Fitting a minibinder to the surface loops of an archaeal flavodoxin

A site made mostly of loops poses a mixed chemical problem. On this archaeal flavodoxin, glycines and alanines offered little side chain to grip, while a tryptophan, several acidic residues and a cluster of polar groups lay close together. All structures and binding effects described here were inferred by computation, and none was measured.

The target sequence was: MSEIAIVYWSGTGNTEMMAKAIKEGIESSGGVALLKSVENAGLDDIKDAKAIVLGSPAMGAEELSEEMESFVSKMEKEGIKDKVAGAFGSYGWGDGQWMRDFVDRLRNDGFGVVGDGLMINSTPDEEGLERCREYGRMILKEIK

The starting binder, 75 residues long, was: GLDFDSLDGKSDEVQHALLLSEFLRLAKIPEPSKNERKAFVKSYRLMKKIYKRNAKLRKYQDGLEAIFDAMVPRR

Each candidate was built from the template, meaning the best design so far, and compared with it.

The first candidate put phenylalanine in place of Met71, in the binder's third helix, and was far inferior by the score. Methionine had rested against target Trp93, and the variant had no reliable placement. A rigid ring may not have fitted where a flexible chain did.

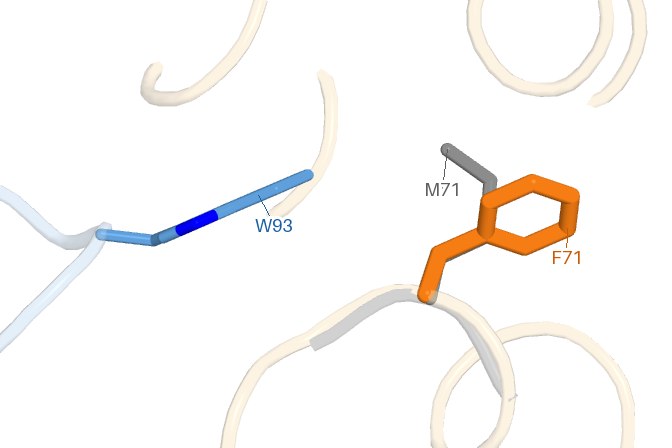
Phenylalanine in place of Met71 near Trp93, with the old side chain gray, the new one orange and the target blue. Throughout, dashed lines are the polar contacts of just the one model drawn; some don't hold up in repeat predictions, and the text doesn't count them.

Glutamate in place of Arg45, in the second helix, was predicted to impair binding severely. Arginine had touched target Ala61, Glu62 and Gln97, but no dependable complex emerged with glutamate. An acid beside Glu62 was plausibly repelled.

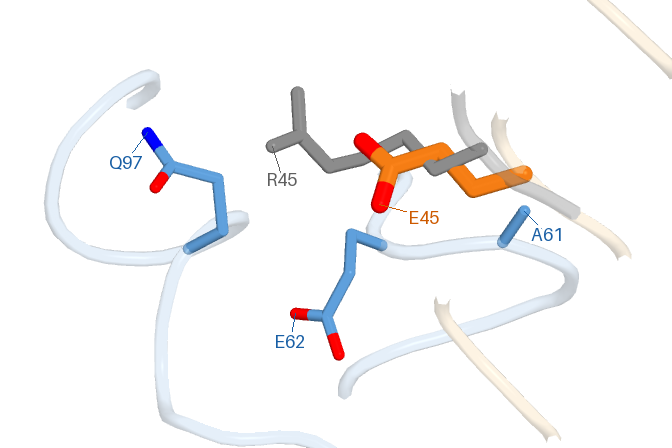
Glutamate in place of Arg45, with target Ala61, Glu62 and Gln97.

With tryptophan in place of Phe68, in the third helix, the modelled interaction got much weaker. Phenylalanine had lain against target Gly60, and the variant could not be placed with confidence. Packing against glycine brings a ring close to the backbone, perhaps leaving no room for a larger one.

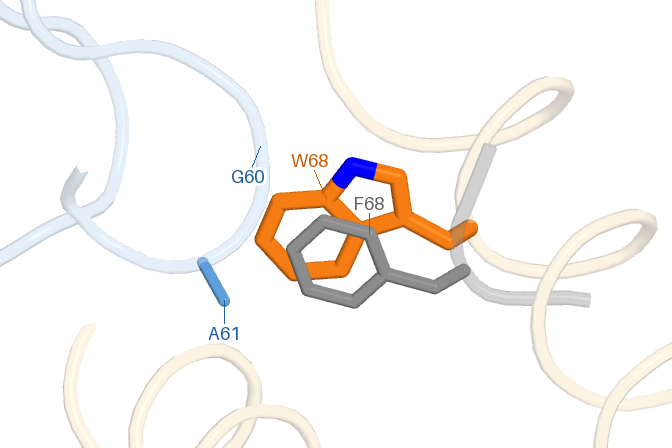
Tryptophan in place of Phe68, with target Gly60 and Ala61.

Aspartate in place of Lys48, leucine in place of Phe68 and serine in place of Arg75 together gave a predicted loss. Lys48 had formed a salt bridge with target Glu63, Phe68 had covered Gly60, and the terminal Arg75 had made backbone hydrogen bonds with target Gly11 and Thr12. The new arrangement was uncertain, and although charge repulsion was plausible, no single replacement could be blamed.

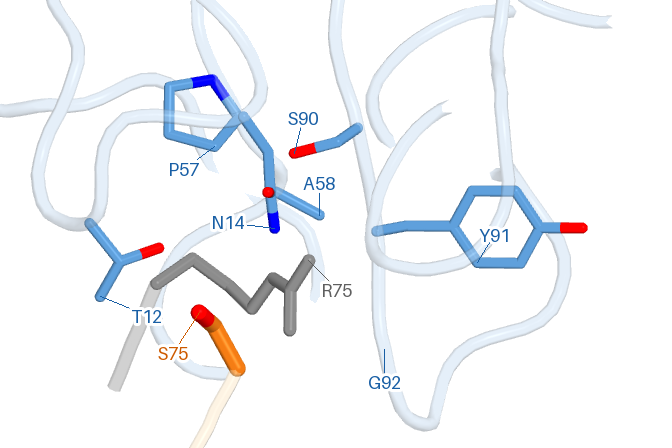
Serine in place of Arg75, overlaid on the earlier pose, with target residues including Thr12, Asn14 and Pro57.

Lysine in place of Val72, in the binder's tail, brought a large predicted loss. Valine had leaned on target Trp93, whereas the lysine variant found no convincing position. A long, charged chain probably suited this nonpolar contact poorly.

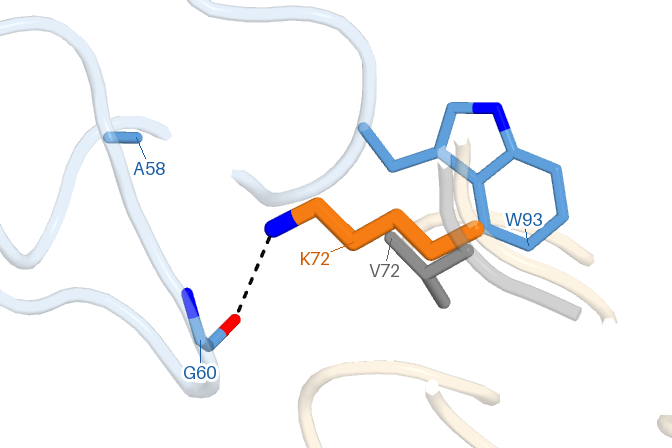
Lysine in place of Val72, with target Ala58, Gly60 and Trp93.

A candidate with isoleucine in place of Arg37, in the second helix, was inferior by the score. Arginine had also lain against target Trp93, and without it the docking was unclear. Its long chain and flat, charged tip can lie along an aromatic ring, which branched isoleucine may have been unable to imitate.

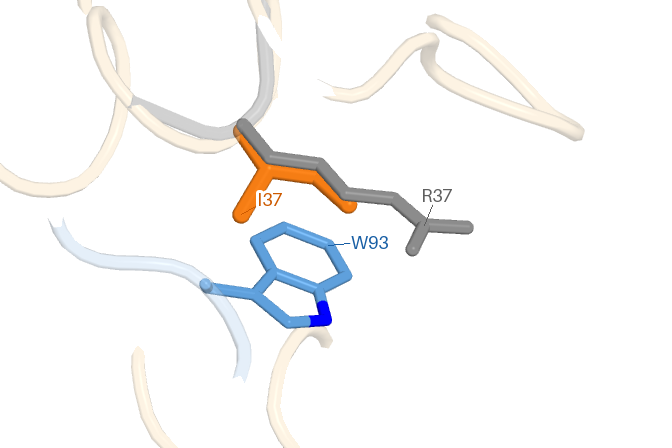
Isoleucine in place of Arg37, overlaid on the earlier pose, with target Trp93.

Methionine in place of Tyr44, in the second helix of the still unchanged starting design, was predicted to improve binding greatly. Both side chains touched target Ala61, but binder Val41 and Phe68 now reached that alanine too. The slimmer, flexible methionine apparently let its neighbours settle around the target loop. This candidate became the template.

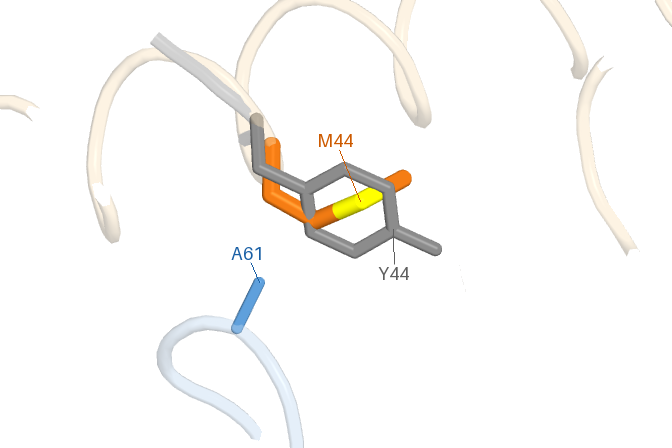
Methionine in place of Tyr44, with target Ala61.

Leucine in place of Phe40, on the same helix, made the modelled interaction weaker. Phenylalanine had pressed against target Trp93; leucine kept no lasting contact, and the binder shifted. Being hydrophobic was seemingly not enough without the ring's reach and flat face.

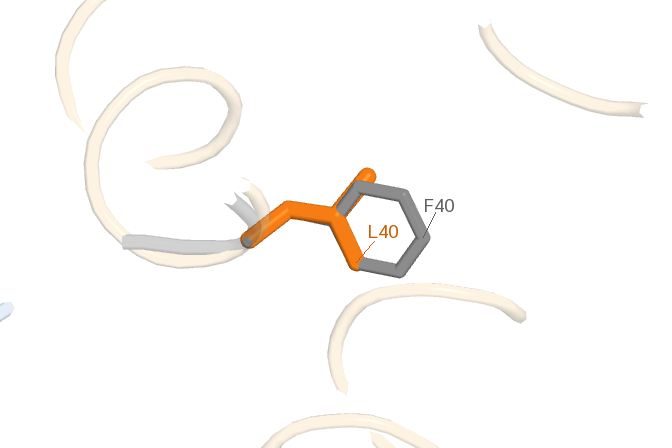
Leucine in place of Phe40, with the old binder overlaid on the new pose.

Glutamate in place of Lys48, further along that helix, was far inferior by the score. The salt bridge to target Glu63 vanished, and the binder adopted a different orientation. Like the earlier aspartate, glutamate would have faced another acid, so lost attraction and added repulsion were likely causes.

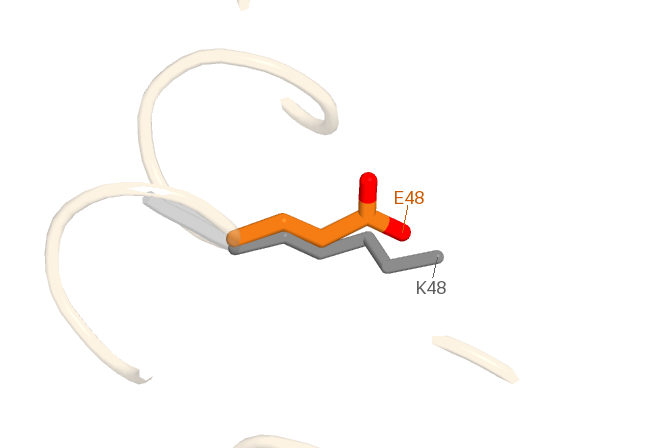
Glutamate in place of Lys48, with the old binder superimposed on the new pose.

Tryptophan in place of Val72 was predicted to impair binding sharply. Valine's contact with target Trp93 gave way to a complex that could not be reliably modelled. Together with the lysine result, this suggested a space suited to a compact side chain.

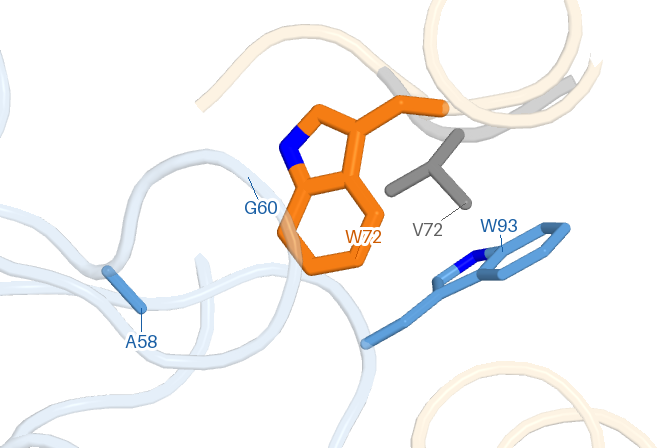
Tryptophan in place of Val72, with target Ala58, Gly60 and Trp93.

Glutamine in place of Arg75 produced a predicted gain. In the template, arginine had made a backbone hydrogen bond with target Gly11 and touched Pro57, Tyr91 and Gly92. Glutamine kept that packing, bonded through its backbone to target Thr12 instead, and added hydrogen bonds to Asn14 and Ser90. A shorter, neutral residue seemed to match these polar groups better, and it was carried forward.

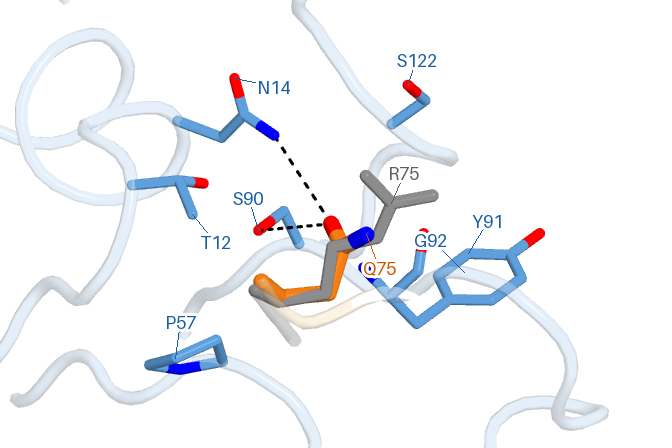
Glutamine in place of Arg75, with target residues including Thr12, Asn14 and Ser90.

With glutamate in place of Val41, in the second helix, the modelled interaction became far weaker. Valine had nestled among target Ala61, Glu62, Trp93 and Gly94, while glutamate held no stable contact and the binder sat differently. Burying a negative charge beside Glu62 was probably too costly.

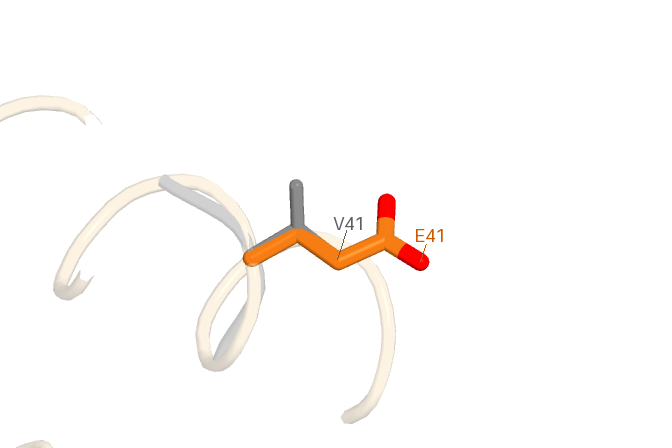
Glutamate in place of Val41, with the old binder overlaid on the new pose.

The next candidate combined aspartate in place of Glu13, isoleucine in place of Lys38 and alanine in place of Gln75, and was superior by the score. Position 13, in the first helix, had no steady contact in either form, and Ile38 lay against target Asp95 as lysine had. Ala75 no longer touched target Pro57 or Gly92, but stayed against Tyr91 and bonded to Thr12, Asn14 and Ser90 through its backbone. A small side chain may have let the chain end fit these partners, though no replacement was tested alone. All three entered the template.

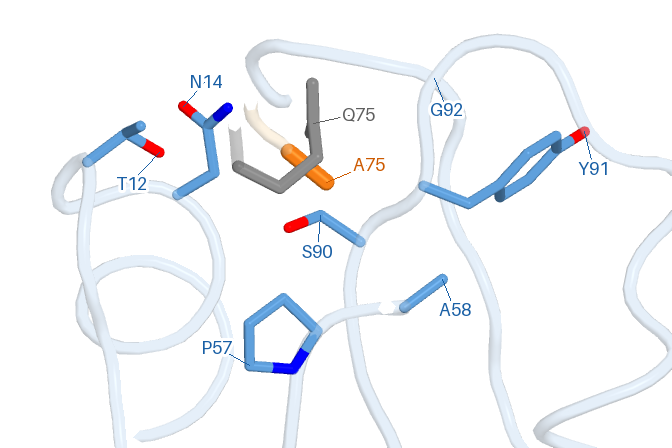
Alanine in place of Gln75, with target residues including Thr12, Asn14, Ser90 and Tyr91.

Alanine in place of Arg45, asparagine in place of Phe68 and leucine in place of Ala75 gave a large predicted loss. The binder took another orientation, and these positions lost their respective contacts around target Glu62, Gly60 and Thr12. With several parts of the interface disturbed at once, their contributions could not be separated.

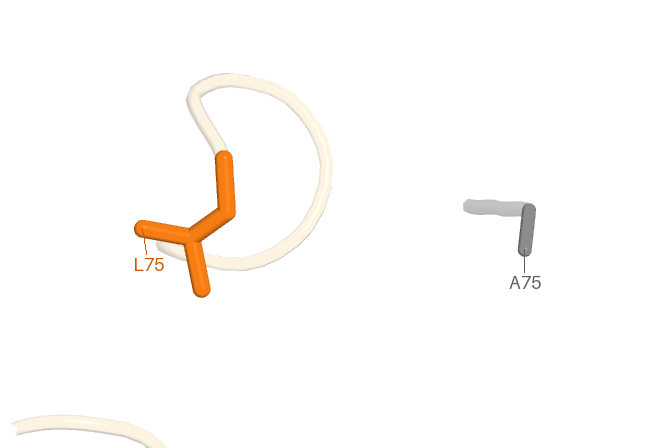
Leucine in place of Ala75, with the old binder superimposed on the new pose.

Valine in place of Pro73, in the tail, was predicted to impair binding. Proline had sat against target Trp93, and valine did not maintain that contact. Proline's ring restricts the backbone and may have held the tail in a useful shape.

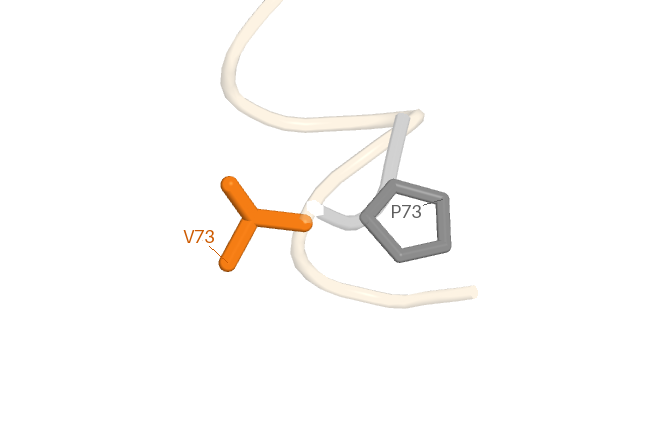
Valine in place of Pro73, with the old binder overlaid on the new pose.

Leucine in place of Val72, methionine in place of Pro73 and leucine in place of Ala75 left the modelled interaction much weaker. The first two positions lost target Trp93, the last lost its hydrogen bonds, and the binder docked differently. Every replacement added bulk, so crowding of the tail was a reasonable explanation.

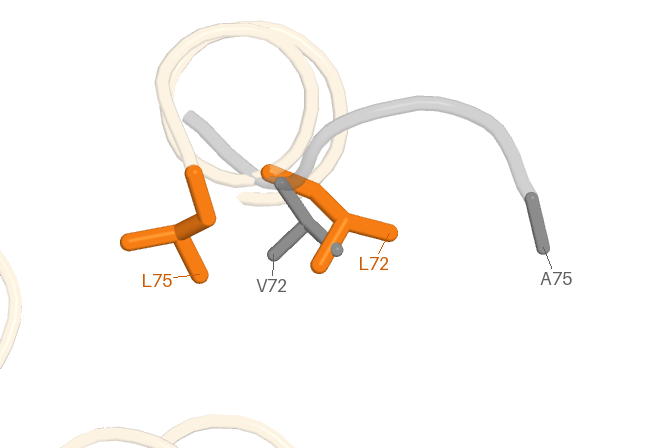
Leucines in place of Val72 and Ala75, with the old binder superimposed on the new pose.

A candidate with tyrosine in place of Val72, valine in place of Pro73 and leucine in place of Arg74 was far inferior by the score. Positions 72 and 73 still met target Trp93, while Leu74 only grazed target Thr12, where arginine had rested. These modest contact changes did not explain so large a predicted loss.

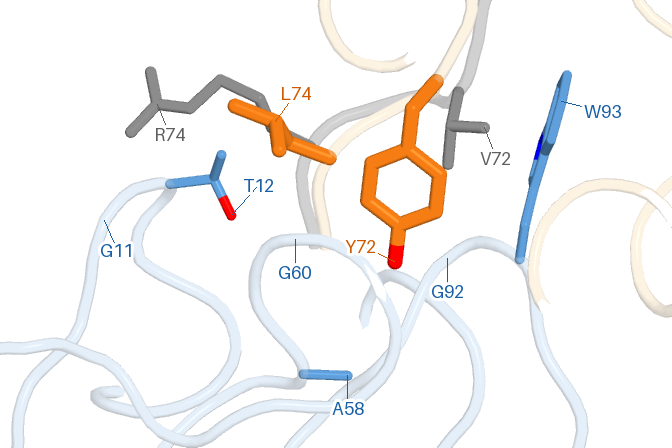
Tyrosine in place of Val72 and leucine in place of Arg74, with target residues including Thr12, Gly60 and Trp93.

The best design carried Asp13, Ile38, Met44 and Ala75. It was far superior to the start by the score, and its interface was predicted with confidence.

Its sequence was: GLDFDSLDGKSDDVQHALLLSEFLRLAKIPEPSKNERIAFVKSMRLMKKIYKRNAKLRKYQDGLEAIFDAMVPRA

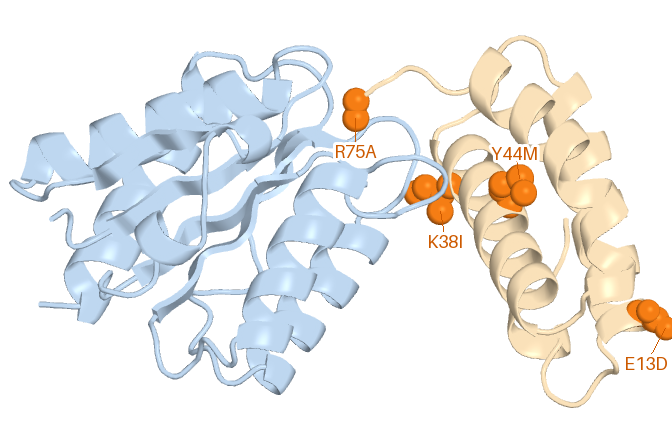
The final complex, with the target pale blue, the binder pale orange and side chains that differ from the start as orange spheres.

The predictions favored a binder that surrounded target Trp93 with Pro32, Arg37, Phe40, Val41, Val72 and Pro73. This meant a long arginine at 37, an aromatic ring at 40, compact nonpolar side chains at 41 and 72, and proline at 73. Against target Gly60 and Ala61, they preferred flexible methionine to tyrosine at binder position 44, and phenylalanine to tryptophan at 68. Positive Arg45 and Lys48 suited target Glu62 and Glu63, while alanine at the binder's end offered its backbone to target Thr12, Asn14 and Ser90. The predictions disfavored acids at binder positions 41, 45 and 48, phenylalanine at 71, and added bulk in the tail, especially at 72.